Designing an antibody against a DUF2922 protein

How does an antibody grip a surface where helix, strand and loop meet? Such a site mixes oily side chains, which favor burial, with polar groups that need new partners when they lose water. This is the problem posed by our target, a DUF2922 domain-containing protein from Bhargavaea ginsengi.

Target sequence, possibly one domain of the protein: MNQTLELVFKTAGGKRMTLTVDKPREGLTEAEVRQAMDEVIASGVFGTDGHPAESAEAARIVSRGVTDIITA

Starting antibody Fv: VH: EVQLVESGGDLVKPGGSLKLSCAASGFTFSNYWMSWVRQTPDKRLEWVATIGVSGDTTYYPDTVKGRFTISRDNAKNTLYLQMSSLKSEDTAMYYCTRGADQDPEGPLEMDYWGQGTSVTVSS VL: NIMMTQSPSSLAVSAGEKVTMNCKSSQSLLFSFLGLNLLAWYQQKPGQSPKLLIYWASTRASGVPDRFTGSGSGTDFTLTISSVQTEDLAVYYCHQALSARSQTFGGGTKLEIK

A model of the two together, with the target as the first chain:
Amino acid sequence: MNQTLELVFKTAGGKRMTLTVDKPREGLTEAEVRQAMDEVIASGVFGTDGHPAESAEAARIVSRGVTDIITA
Amino acid sequence: EVQLVESGGDLVKPGGSLKLSCAASGFTFSNYWMSWVRQTPDKRLEWVATIGVSGDTTYYPDTVKGRFTISRDNAKNTLYLQMSSLKSEDTAMYYCTRGADQDPEGPLEMDYWGQGTSVTVSS
Amino acid sequence: NIMMTQSPSSLAVSAGEKVTMNCKSSQSLLFSFLGLNLLAWYQQKPGQSPKLLIYWASTRASGVPDRFTGSGSGTDFTLTISSVQTEDLAVYYCHQALSARSQTFGGGTKLEIK
Repeated sequence: MNQTLELVFKTAGGKRMTLTVDKPREGLTEAEVRQAMDEVIASGVFGTDGHPAESAEAARIVSRGVTDIITA
Repeated sequence: EVQLVESGGDLVKPGGSLKLSCAASGFTFSNYWMSWVRQTPDKRLEWVATIGVSGDTTYYPDTVKGRFTISRDNAKNTLYLQMSSLKSEDTAMYYCTRGADQDPEGPLEMDYWGQGTSVTVSS
Repeated sequence: NIMMTQSPSSLAVSAGEKVTMNCKSSQSLLFSFLGLNLLAWYQQKPGQSPKLLIYWASTRASGVPDRFTGSGSGTDFTLTISSVQTEDLAVYYCHQALSARSQTFGGGTKLEIK
């Protein structure tokens, strides 16, 4: 199962910015994820359309499963 | 074509003041973070100031904090650097730079640089 | 402040040769949760302003030829030019921007072509 963690931020311009972490560690807590998002915001180095990330909006795990119906 | 044209560099005495300007064209100026970077005579590069898109967010290294003020006029597509209490160590070529706009690349890496304006601080 | 040390200060090679140059930081540039190194490389050709080559340690900026490769993580970074061209004559600078409040350039590596 291929998993990614999506960190969704609201920017100063009212738009959203998503950062993606591939193969996130199992057992991530809300506190750990929120602390990481706070560090992203505090750094000031991430943004979209020139607007830095201002607040955390959402964080989610996205899982991709593949079931082959046809195999060679 | 992206263009950044600096002006206002001059010879000034220590303790003096100078205001640099950078005229921007070829892009939507108000969407980009802008910075000033200087190159000293020994070819060392030093970051001097960064300003966010609205002009409300500014950053400076300790070496110039309190002496230099970055500002922008988005209606005129112009970036400014007000320098005061100038020292001989401020002698350099001053470049206007545009922050990269690639999501989520971050706005601090500088994808376009002007040709620079020369500031000399000497007795 | 994060100190950035580049080595060697200068080198000369023949066209077609492989070149490596190094950049060391006094602190880790790894934004650990994201796995991103906030390190960039700039090229300054004679009489020109610097140009962005590499960001996030290993990502080529738009229009940068494949012969330029950035690598490394943490405190040790390398710029490699796999087959040097005559137009690669330049000074190469590394740059860190771990925080918008603190940005530092290395002292540069001058590349000459024999």

All structures here, and all verdicts on binding, come from computation rather than measurement. Antibody residues are marked VH or VL and numbered sequentially along each chain. Each round alters the reference, the best design so far.

The starting design has no reliable placement on the target. What happens when VH P107R and VL S99D add opposite charges to the two CDR3 loops?

Prediction: The ranking hardly moves, and the placement remains uncertain. The start stays the reference.

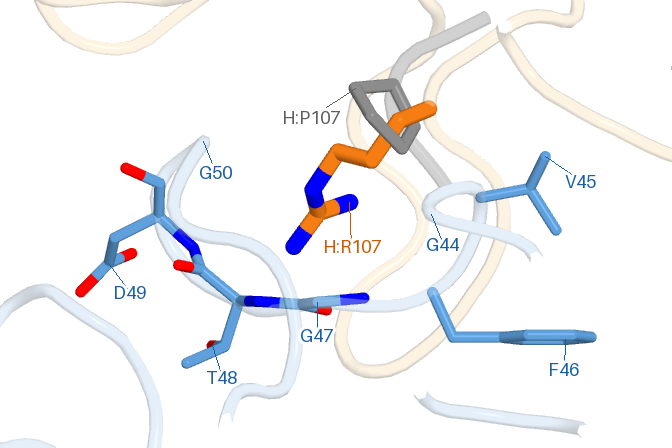
VH P107R near target Gly44 to Gly50, with the old side chain gray, the new one orange and the target blue. In every panel, a dashed line is a polar contact in that particular model; a bond that most other predictions lack is treated as absent in the text.

With no contacts yet established, what about VH V53S in CDR-H2, plus VH P104I and G106I in CDR-H3?

Prediction: The design ranks about level and is not kept. Two new hydrophobic side chains bring no definite pose.

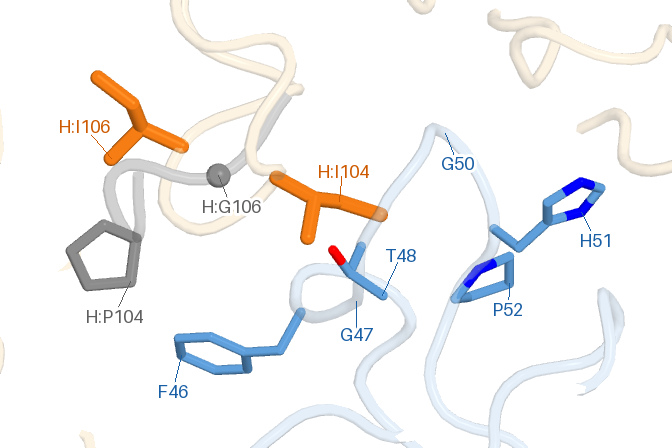
VH P104I and G106I near target Phe46, Gly47 and His51, with the old binder laid onto the new pose.

Next come VH S54D, VH G99P and VL A97F, again at positions without known partners. Does anything shift?

Prediction: The design ranks better and becomes the reference. VL Phe97 grazes target Val45, while neither new VH residue makes lasting contact. Proline may restrain CDR-H3, but no single change can take the credit.

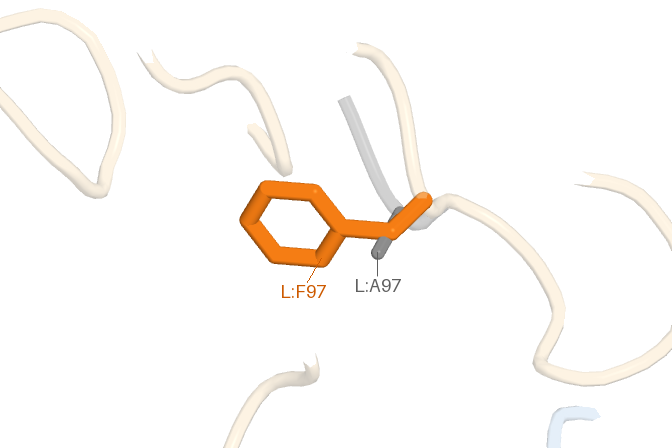
VL A97F, with no target residue close enough to draw.

VH Pro104 lightly touches target Met17 and Gly47, VH Gly106 skims target Val45 and Phe46, and VL Leu38 just reaches that valine. What follows from VH P104I, VH G106D and VL L38R?

Prediction: The modelled interaction gets weaker, and the pose becomes uncertain. Placing two charges beside hydrophobic residues may cost too much in lost hydration.

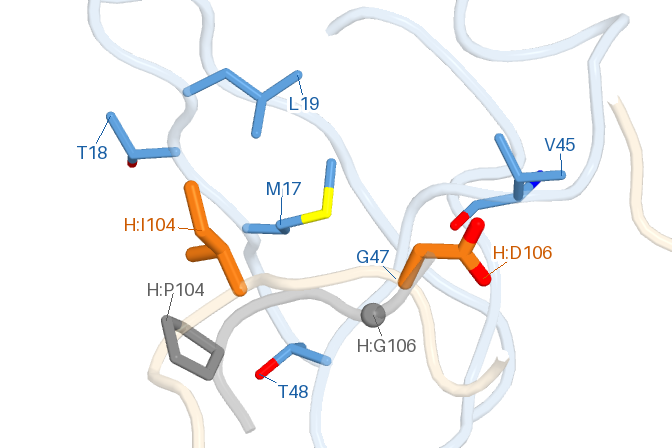
VH P104I and G106D near target Met17, Val45 and Gly47.

VH Val53 rests on target Gly50 and His51, VL Phe31 on target Glu39, Val40 and Phe46, and VL Leu36 on the same Phe46. How do VH V53F, VL F31W and VL L36M fare?

Prediction: The design ranks far worse, with no dependable pose. All three side chains remain hydrophobic, so size or shape is the likelier difficulty.

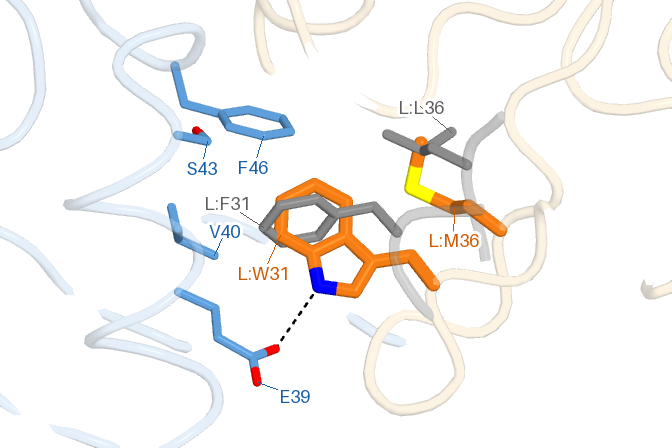
VL F31W and L36M near target Glu39, Val40, Ser43 and Phe46.

VL Leu34 lies against target Leu19 and Phe46, while VH Gly106 brushes target Val45 and Phe46. What do VL L34G and VH G106S do?

Prediction: Predicted affinity decreases, and the placement is unclear. Glycine may loosen CDR-L1 as well as remove packing, or CDR-H3 may need its own glycine.

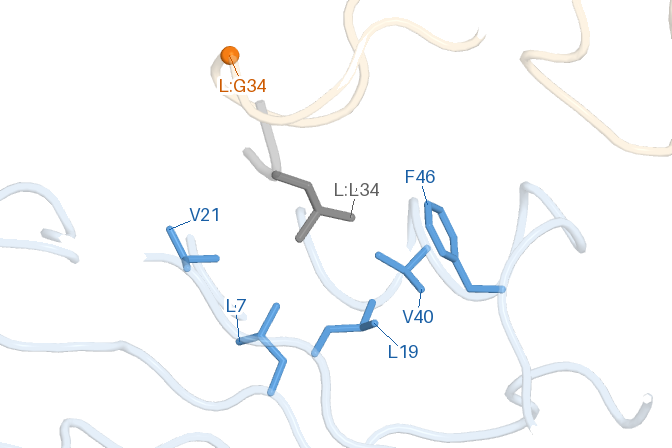
VL L34G near target Leu19 and Phe46, with the variant laid onto the earlier pose.

VH Asn31 only grazes target Asp49 and Gly50, and VH Glu109 has no consistent partner on the target. What comes of VH N31S and E109G?

Prediction: The modelled interaction gets much stronger, giving a new reference. VH Ser31 forms a backbone-to-backbone hydrogen bond with target Gly50, and VH Pro107 settles against target Phe46. Packing is lost between VH Val53 and target His51, VH Leu108 and target Val45, and VL Phe33 and target Val21. The smaller residues may let the loops reseat, though their contributions cannot be separated.

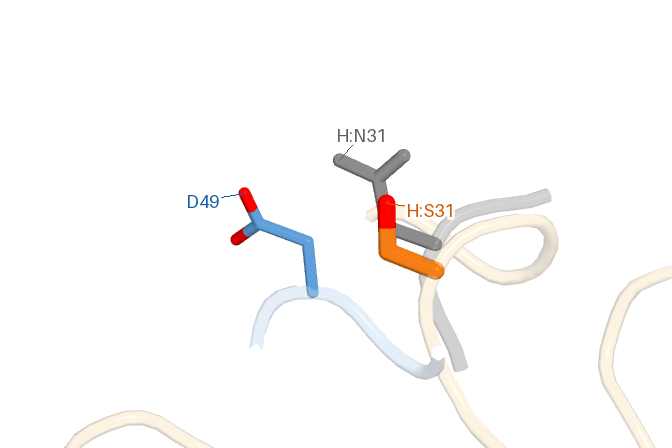
VH N31S beside target Asp49.

VL Phe33 nestles among target Leu5, Leu7, Leu28, Val33 and Ala36. VL Phe97 skims target Val45, and VL Arg101 hydrogen-bonds to the backbone of target Ala42. Where do VL F33N, F97L and R101I lead?

Prediction: They are predicted to destabilize the complex greatly, and no clear pose survives. Asparagine probably suits the oily patch poorly, and an isoleucine side chain cannot replace arginine's hydrogen bond.

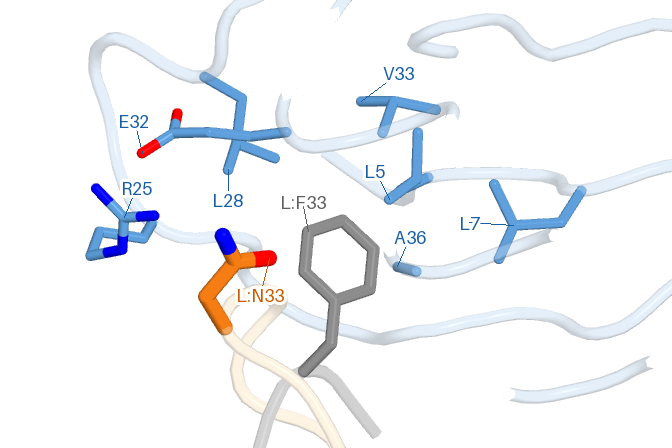
VL F33N near target Leu5, Leu7, Leu28, Val33 and Ala36.

Suppose VL F33I replaces the ring in that patch, while VH V53Y replaces the valine resting on target Gly50. What then?

Prediction: The design ranks worse. VH Tyr53 contacts target Gly50 and His51, hydrogen-bonding to the latter, and VL Ile33 meets target Leu28, Glu32 and Ala36. An added hydrogen bond guarantees nothing, and these contacts do not reveal which change is responsible.

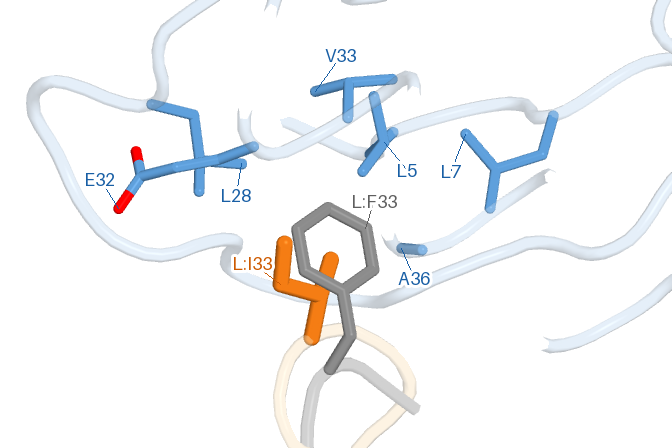
VL F33I near target Leu28, Glu32 and Ala36.

What if VL F33I comes instead with VL L38A, shortening a leucine that lightly touches target Val45 and Phe46?

Prediction: Predicted affinity increases, and both changes enter the reference. VL Ile33 fits against target Leu28, Glu32, Val33 and Ala36, while VL Ala38 makes no stable contact. VL Phe31 trades target Val40 for Val45, and VL Trp56 gains target Phe46. VH Pro107 loses its packing there, and VH Ser31 its hydrogen bond. Alanine may make room for its neighbors. The previous setback plausibly reflects the tyrosine, or the lack of this room.

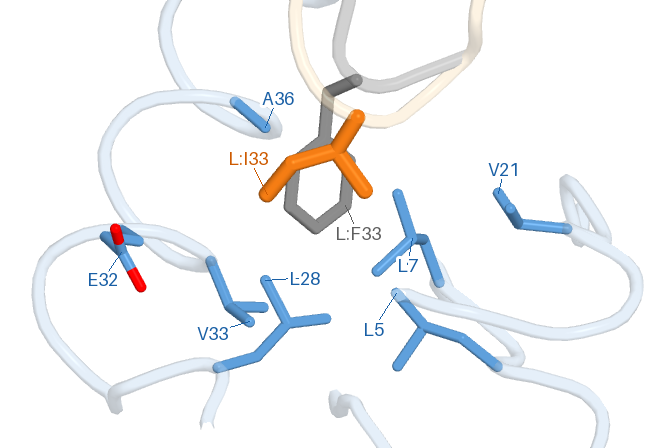
VL F33I near target Leu28, Glu32, Val33 and Ala36.

VL Phe31 now covers target Glu39, Ser43, Val45 and Phe46, while VL Leu98 just reaches that serine. How does the complex respond to VL F31S and L98F?

Prediction: The modelled interaction gets much weaker, with no trustworthy pose. Serine cannot span what the ring covers, a likely cause, although the added bulk at VL position 98 could contribute.

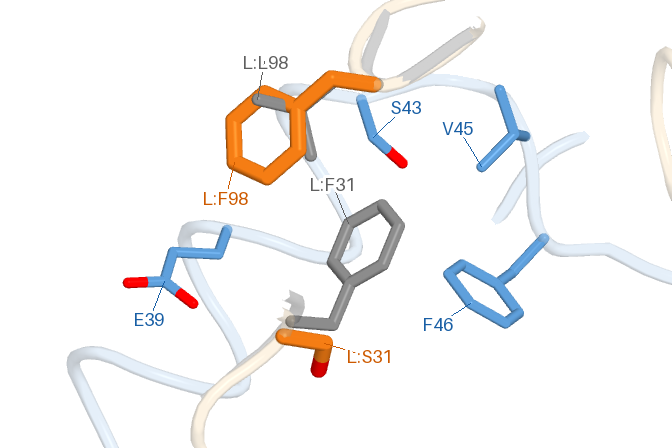
VL F31S and L98F near target Glu39, Ser43, Val45 and Phe46, with the variant laid onto the earlier pose.

And if VL L98F is paired with VL L36F, replacing the leucine against target Phe46?

Prediction: The ranking is essentially unchanged, and the reference stands. VL Phe36 still meets target Phe46, and VL Phe98 grazes target Ser43. This tolerance points to the loss of VL Phe31 as the previous round's main problem.

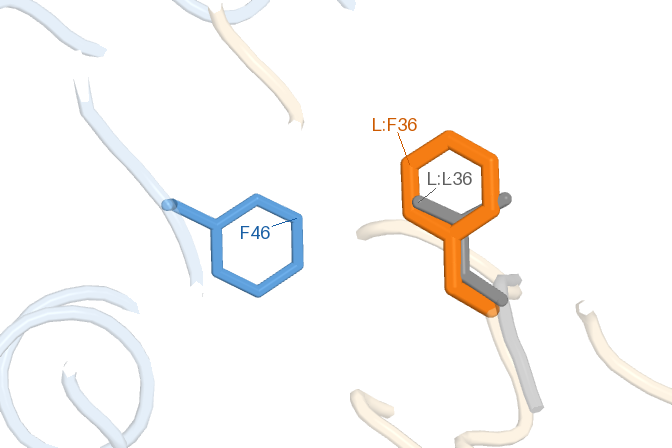
VL L36F beside target Phe46.

VL F31N and I33V alter the two residues lying along the target helix, and VL S99T alters one brushing target Ala42, Ser43 and Val45. What is their combined effect?

Prediction: Predicted affinity decreases sharply, and the pose is unresolved. Another replacement of VL Phe31 accompanies a large loss, suggesting that its particular shape matters, though the other changes may add to the cost.

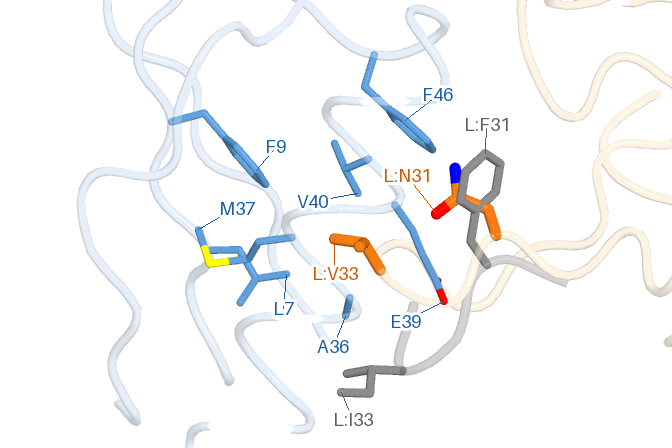
VL I33V and F31N near target Ala36, Glu39, Val40 and Phe46, with the variant laid onto the earlier pose.

VH Leu108 presses on target Val45, and VL Leu34 on target Leu19 and Phe46. What happens when VH L108Q and VL L34S make both polar?

Prediction: Predicted affinity holds roughly steady, and neither change is kept. VH Gln108 only skims target Val45, and VL Ser34 retains target Leu19. Meanwhile VH Gln102 hydrogen-bonds to the backbone of target Gly44 and leans on target Val45 and Phe46, perhaps offsetting the lost packing.

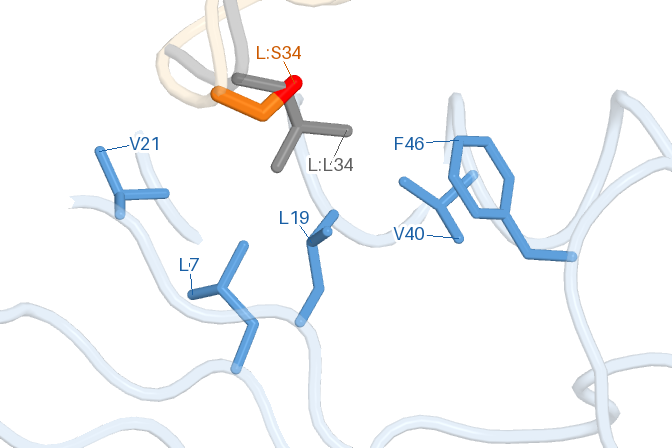
VL L34S near target Leu19 and Phe46.

VH Glu105 brushes target Val45, Phe46 and Gly47. How does VH E105L fare alongside VL L34Q and L36F, which replace two leucines touching target Phe46?

Prediction: The set is predicted to destabilize the complex. VH Leu105 grazes target Val45, Gly47 and Gly50, VL Gln34 shifts to target Leu7, and VL Phe36 keeps target Phe46. Since VL L36F is tolerated earlier, uncompensated packing loss at VL position 34 or removal of the glutamate seems more likely responsible.

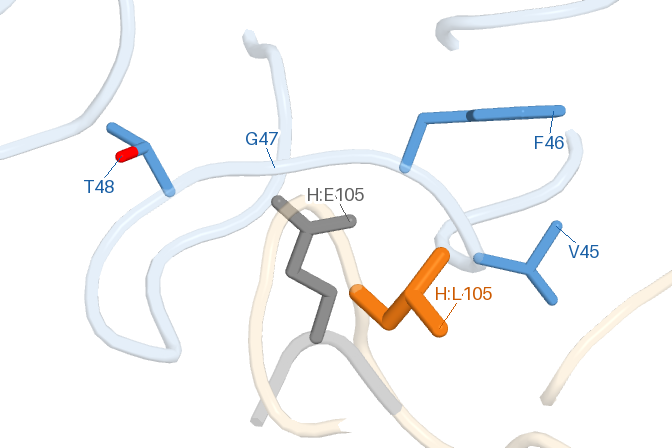
VH E105L near target Val45, Phe46, Gly47 and Thr48.

The best design is therefore the reference from the tenth round, carrying VH N31S, S54D, G99P and E109G with VL F33I, L38A and A97F. It ranks far better than the start, and its interface is predicted with moderate confidence.

Final design: VH: EVQLVESGGDLVKPGGSLKLSCAASGFTFSSYWMSWVRQTPDKRLEWVATIGVDGDTTYYPDTVKGRFTISRDNAKNTLYLQMSSLKSEDTAMYYCTRPADQDPEGPLGMDYWGQGTSVTVSS VL: NIMMTQSPSSLAVSAGEKVTMNCKSSQSLLFSILGLNALAWYQQKPGQSPKLLIYWASTRASGVPDRFTGSGSGTDFTLTISSVQTEDLAVYYCHQFLSARSQTFGGGTKLEIK

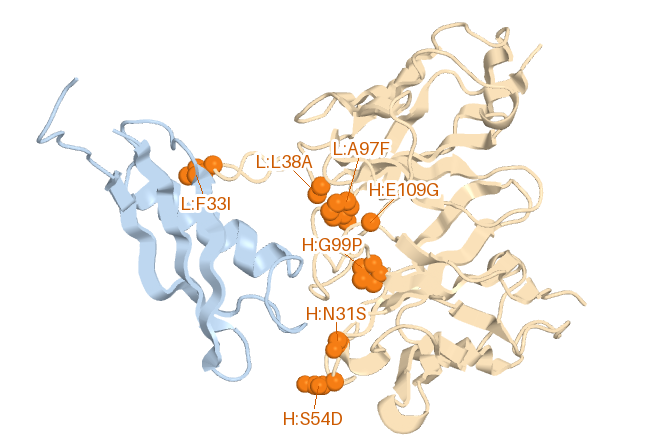
The final complex, with the target pale blue, the binder pale orange and side chains that differ from the start as orange spheres.

What, then, does this target want? The predictions favor hydrophobic cover for target Val45 and Phe46, supplied by VL Phe31, Leu34, Leu36 and Trp56 and VH Leu108. They also favor isoleucine or phenylalanine at VL position 33, against target Leu28 and the helix. Around this core, hydrogen bonds reach the target backbone: VH Trp33 to Gly50, the VL Ala100 backbone to Ser43, and VL Arg101 to Ala42.

Small residues at VH positions 31 and 109 and VL position 38 accompany predicted gains, while VL positions 36 and 98 accept phenylalanine. Although every change is tested in company, the predictions argue against aromatic bulk at VH position 53, new charges beside target Val45, a polar residue at VL position 33 and, most consistently, replacing VL Phe31.